Q: What is the target?

A: Leucyl/phenylalanyl-tRNA--protein transferase, a bacterial enzyme that attaches leucine or phenylalanine to protein N-termini.

Q: The target sequence is MPTWLASPDDPLPDTRHALPAGSEVPGLVAAGTDLSPRRLAEAYARGIFPWYSAGQPVLWWSPDPRMVLPVAEFKLSHSLRKTLRRFSAAPHCEVRIDHDFAAVIHACATTPREGQDGTWIQPELQAAYTEWHRLGAVHSFETWVDGRLLGGLYGVNLGRMFFGESMFSHATDASKIALAALVAFCRANDIALIDCQQRTAHLGSLGAREIDRPAFEGHLARTVAQRPPEDWTYHRSHWTQLRLDTGPDPASSSVTEISLRPAAP

The starting binder, a three-helix miniprotein, is MTEEEKEEFREEARAFLRRMRKESKKFKKRIKKNKEKGDEEKAEEDRKELDDFQRKNFIVLIEFLKGGFDWEEFERLFFFLAR

In silico complex, binder last:
């Protein structure tokens, strides 16, 4: 039976005690009410994350297998590569890190998704990630065009590990641009693996794959205690990590054929 | 279990989950109202009552899940994956 955490001082149980694959609730480790930065840091360092719905307590999960994106295996489709060449060359287009985290997490919580009714990121969890962002562990990667935020993602950084949390897109490819920027940033900063806590229809086409939980935890043991990146500014030189063969070209700044538009009403 | 018995169990689980959600919402409304009034002591008392309610019902929730509650139904009610 998963453990009830009655106090902030109650440790999370060993993930080997998570409900097994083939059970009714695979990966459930524990439940409780504490979303403090201390609890979050303990959980993420051990590959455990919070996920719950309205009316539930905080539920703590460590699935087996785990979806991850090895940054060396990141794949760019022809169309996304073309979009990235245009984006990276255009002076009115940029990726920002941590410029408007509040707008990013709000957009992630409110942008409609297929099969979801209402907000899936509970207000208490949004507040917890916002506080953890203020403390330096949560970061946003943001797609900006002409001063408008059109897509982005946020996630948790511990040492040389990044845990992807959520993405939104208000224009075609806007979240994929943010993801490509994250991969470029990770490559430049010796972050080899991005945790993709959730499966989407296109994750495999981007190079994401499943690994077993012991392998995932082994990677965490090697990386989360390392010194984190010190510079969380996205520089245009980061794009060289993706080998886009980008050059300044006024024609490449056109968006008439590949436009950014809201992902949903 | 017969198909009829399975459906009765599902209905019991749905009814339990609706009650749990409804009661949790009442607690959250009271906590919010008391915080807006600046009465942090009452808000904390209500928070502790909500925690105890959720703890007591957590065991019952797990027994429904172990009792063969439909996994697809559970996914809709307890955890969504963003897509």

Where does it sit?

A: Across the target's N-terminal residues, the loops around V25, T33 and Q56, and the strand carrying L59 and W61. Every structure and effect on binding here is a computed prediction, not a measurement.

Q: With that design as the baseline, what do the binder substitutions L65→D, G68→L, F79→W and R83→A do?

A: L65 rests on target V25 and F79 on W61, while G68 and R83 graze E24 and T200. The set is expected to reduce affinity. No reliable pose emerges, so the cause is unclear.

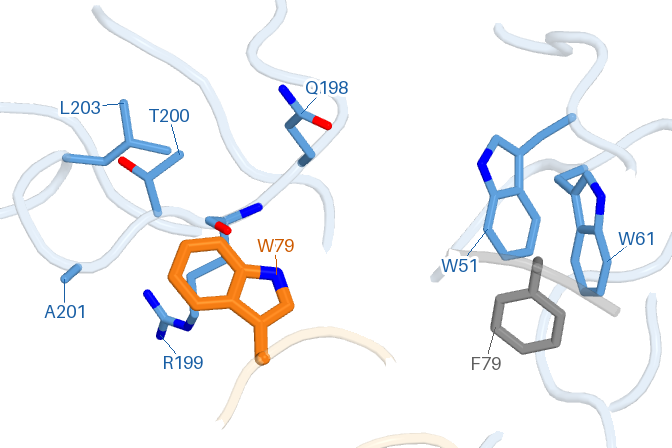
F79→W overlaid on the earlier pose near target W51 and W61, with the old side chain gray, the new orange and target residues blue. These views use one predicted model apiece and draw its polar contacts as dashes; a bond that most other predictions lack is treated as absent in the text.

Q: What about Q54→H?

A: In helix 2, Q54 hydrogen-bonds to the target's Q56 backbone and lies against P57. A large gain in affinity is expected, making this the baseline. H54 contacts W4, Q56 and P57 and bonds to the G55 backbone; its ring probably offers a broader packing face while remaining polar. The pose shifts, bringing binder F58 onto T3 and I59 onto M1.

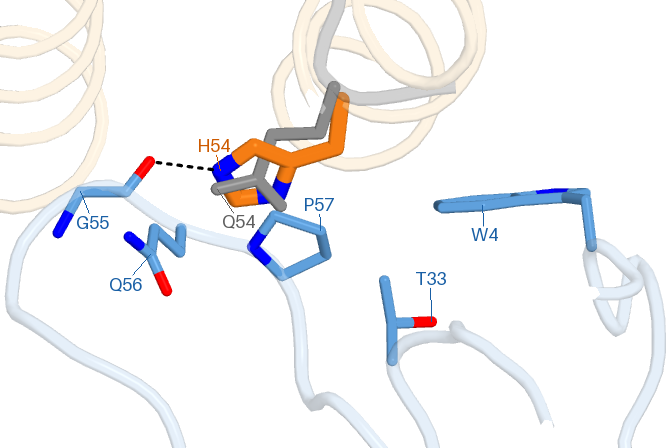
Q54→H with target W4, G55, Q56 and P57.

Q: And M20→L, F58→Q, E63→R and G67→A?

A: F58 covers target P2, T3, W4 and A31. M20 skims G55 through P57, E63 brushes M1, and G67 has no stable partner. This step is expected to reduce affinity sharply. The pose is uncertain, though a polar amide plausibly suits that greasy patch less than a phenyl ring.

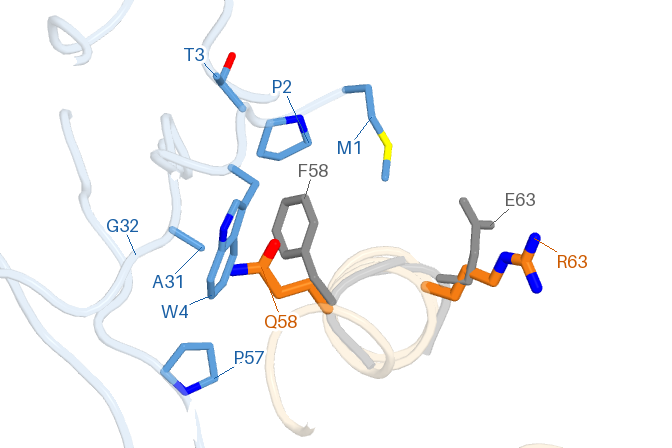
F58→Q and E63→R overlaid on the earlier pose near target M1, P2 and W4.

Q: How do L65→V, G68→N and A82→N fare?

A: L65 leans on target V25, while G68 and A82 just reach E24 and W51. Affinity is expected to fall steeply. Without a dependable pose, no substitution can be singled out.

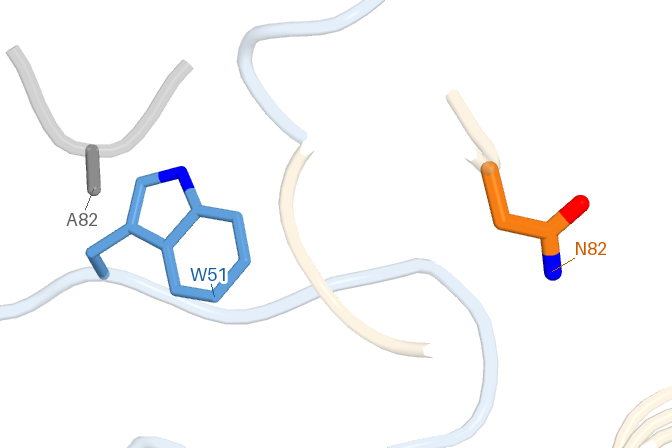
A82→N overlaid on the earlier pose beside target W51.

Q: What does A82→L do alone?

A: A82, at the end of helix 3, grazes target W51. Leucine is expected to reduce affinity greatly. It finds no lasting contact, the pose moves, and binder I59 leaves M1. There may be little room for a larger residue, but the contacts don't establish that.

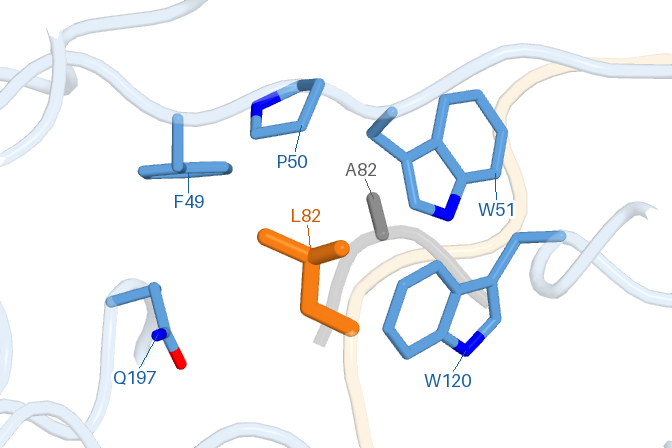
A82→L with target F49, W51 and W120.

Q: What follows from R21→K, D51→E and L65→F?

A: The original residues lie against target A54, T33 and V25, respectively. A large drop in affinity is expected. The changes look conservative, yet leave no trustworthy pose to explain it.

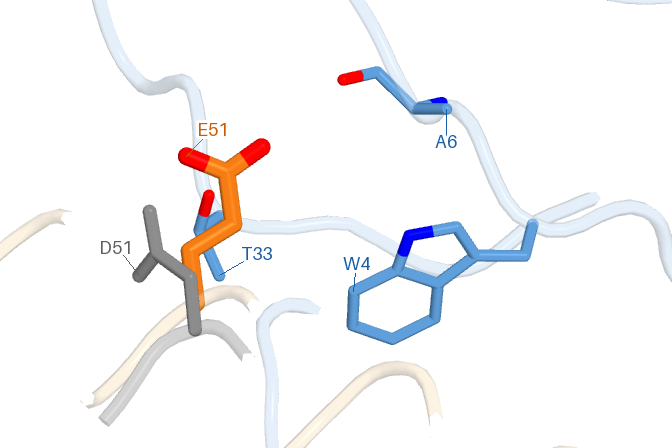
D51→E with target W4, A6 and T33.

Q: And K35→E, L50→Y and D51→N?

A: Of these, only D51 has a steady contact, with target T33. Together they are expected to enhance affinity greatly and become the baseline. In helix 2, Y50 now rests on T33, while N51 hydrogen-bonds to W4, T33 and the L5 backbone and packs against W4 and A6. E35 makes no stable contact. The pose shifts, costing binder S24 and H54 their bonds to G55. An amide donates hydrogen bonds where a carboxylate cannot, which may help, though N51 is never tried alone.

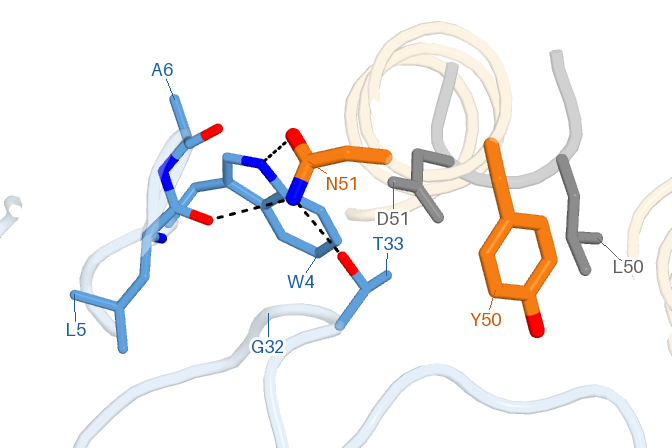
D51→N and L50→Y with target W4, L5, A6 and T33.

Q: What about M20→R, W71→I and E75→Y?

A: M20 contacts target G55, and E75 brushes Q198. W71 covers V25 and P26 and hydrogen-bonds to the E24 backbone. The trio is expected to reduce affinity severely. The pose is unreliable, but isoleucine lacks both the indole's breadth and its donor, a possible contributor.

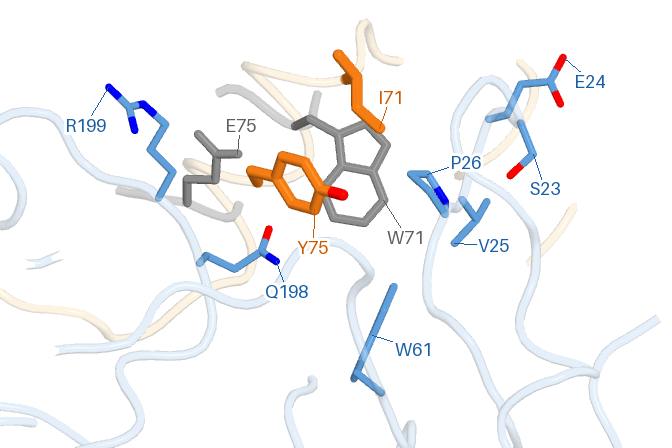
W71→I and E75→Y with target E24, V25, P26 and Q198.

Q: How about K28→L, F74→Y, F78→A and F80→E?

A: K28, in helix 1, forms a salt bridge with target E124. In helix 3, F74 lies on W51 and W61, F78 on W51, and F80 on L153, G164 through S166, and C196. The combination is expected to enhance affinity, and it becomes the baseline. L28 still touches E124, Y74 and A78 only graze the Q56 loop, and E80 has no steady partner. The gain may come from the shifted pose, where binder F58 and W71 reach L59 and E75 hydrogen-bonds to Q56, although other contacts are lost.

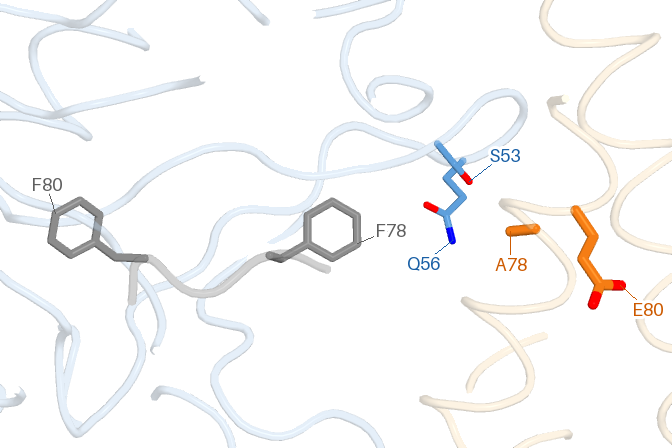
F80→E and F78→A near target S53 and Q56, with the old binder overlaid on the new pose.

Q: What do N51→S, F58→L, W71→F and R83→Y do?

A: N51 holds its hydrogen bonds around target W4. F58 covers P2, W4, A31 and L59, W71 covers V25, L59 and W61, and R83 pairs with D117. Much weaker affinity is expected. S51 scarcely reaches its neighbors, L58 touches only M1 and A31, and F71 and Y83 lose steady contact. Smaller side chains and the missing salt bridge may all contribute.

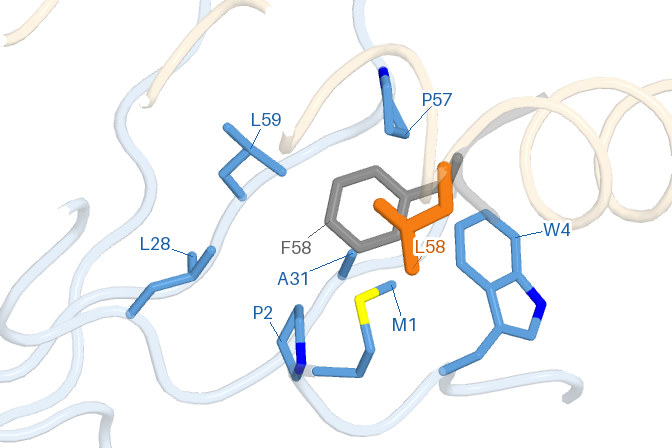
F58→L with target M1, W4, A31 and L59.

Q: And F79→K?

A: Binder F79 now nestles among target W51, S53 and W120. Lysine is expected to reduce affinity. It merely brushes D117, and binder K66 leaves E24. A flexible, charged chain probably cannot replace a ring between two tryptophans.

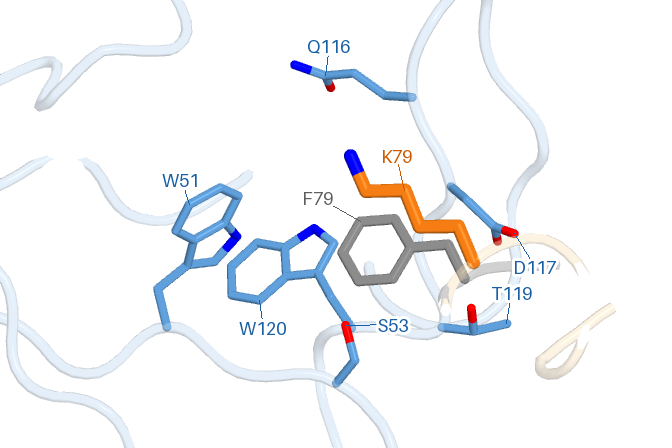
F79→K with target W51, D117 and W120.

Q: What about R21→Y, L28→F and F79→W?

A: R21 lies on target A54 and G55, L28 on E124, and F79 in that tryptophan patch. Here affinity is expected to decline. Y21 and F28 keep the same partners, while W79 touches G118 and W120 but misses W51 and S53. The larger ring may fit less well, though it shares this step with two other changes.

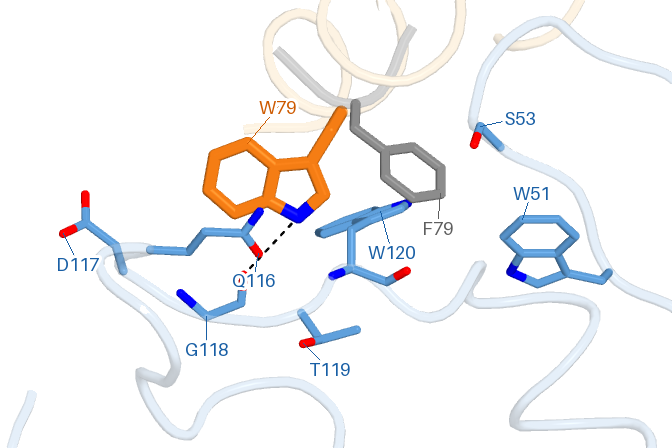
F79→W with target W51, S53, G118 and W120.

Q: How do N51→F, R55→Q, F58→Y and E75→K fare?

A: N51, R55 and F58 all contact target W4, and E75 hydrogen-bonds to Q56. They are expected to reduce affinity substantially. No credible pose results; phenylalanine's inability to make N51's side-chain hydrogen bonds is one possible cause.

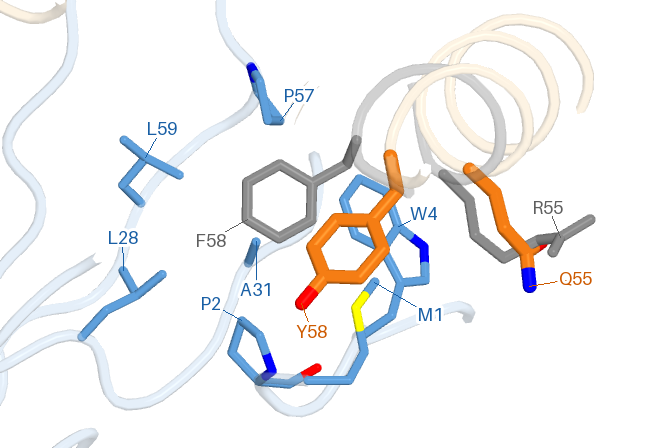
F58→Y and R55→Q overlaid on the earlier pose near target P2, W4 and L59.

Q: And F58→D, I62→L, L65→M and A78→P?

A: F58 fills its hydrophobic patch, I62 sits on target M1 and P2, L65 touches E24, and A78 skims S53 and Q56. A major loss of affinity is expected. The pose is uncertain, but a charge among nonpolar residues and a proline within helix 3 could each be costly.

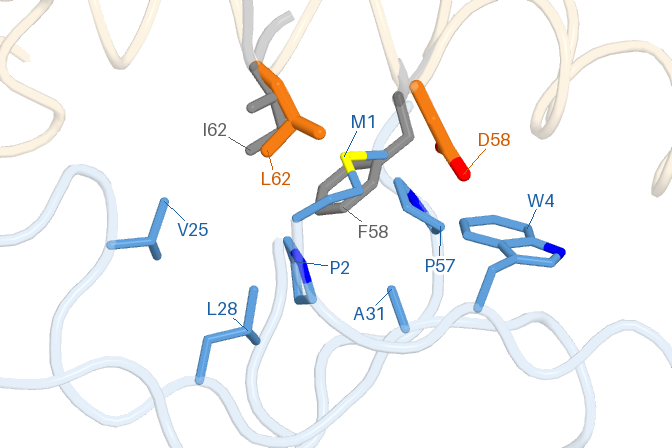
F58→D and I62→L overlaid on the earlier pose near target M1, P2 and W4.

Q: What does R55→K do?

A: Binder R55 lies against target W4. Affinity is expected to stay about level, and the baseline keeps arginine. Lysine makes the same contact, suggesting either long, positive side chain serves.

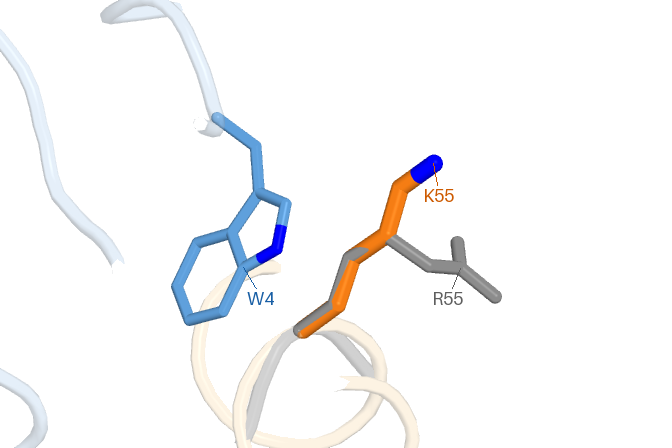
R55→K beside target W4.

Q: And E75→H?

A: Binder E75 hydrogen-bonds to target Q56. Histidine is expected to reduce affinity. It rests on W51 instead, and binder I62 loses P2. The new packing apparently fails to repay those losses.

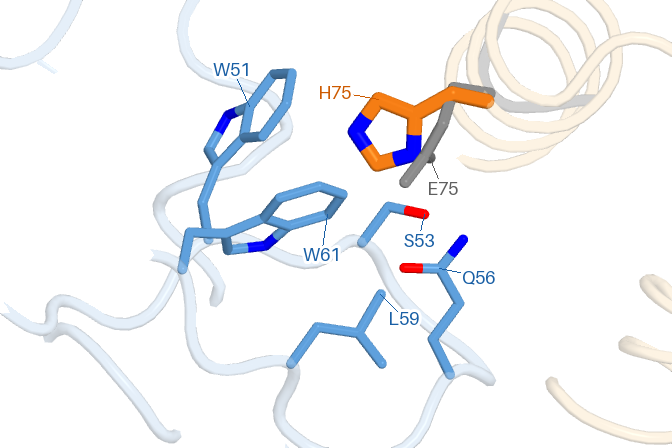
E75→H with target W51 and Q56.

Q: Which design comes out best?

A: The one carrying K28→L, K35→E, L50→Y, D51→N, Q54→H, F74→Y, F78→A and F80→E. It has a confidently modelled interface and is expected to enhance affinity greatly over the start.

Its sequence is MTEEEKEEFREEARAFLRRMRKESKKFLKRIKKNEEKGDEEKAEEDRKEYNDFHRKNFIVLIEFLKGGFDWEEYERLAFELAR

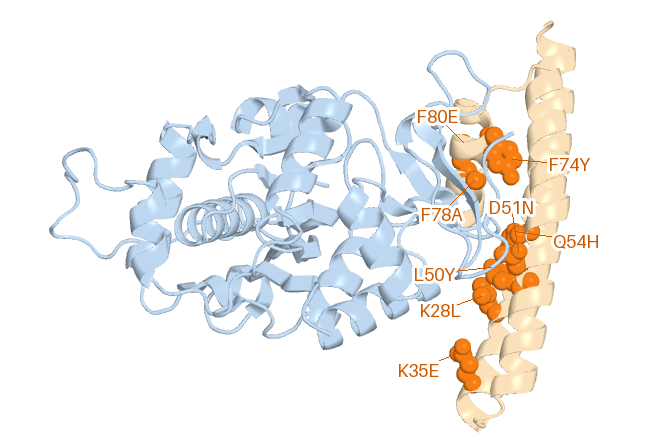
The final complex, target pale blue and binder pale orange, with side chains that differ from the start as orange spheres.

Q: What does this target want from a binder?

A: The predictions favor a helix against target W4, with histidine at binder position 54, a hydrogen-bonding amide at 51, tyrosine at 50 and arginine or lysine at 55. They favor hydrophobic F58, I59 and I62 over the target's N-terminus. Helix 3 supplies a broad indole at 71, a hydrogen-bond acceptor at 75 and a phenyl ring at 79, with R83 beyond it pairing with target D117.

Single substitutions argue against lysine at 79, histidine at 75 and, in an earlier pose, leucine at 82. Replacing F58, L65 or W71 also looks risky, though that evidence comes only from combined changes.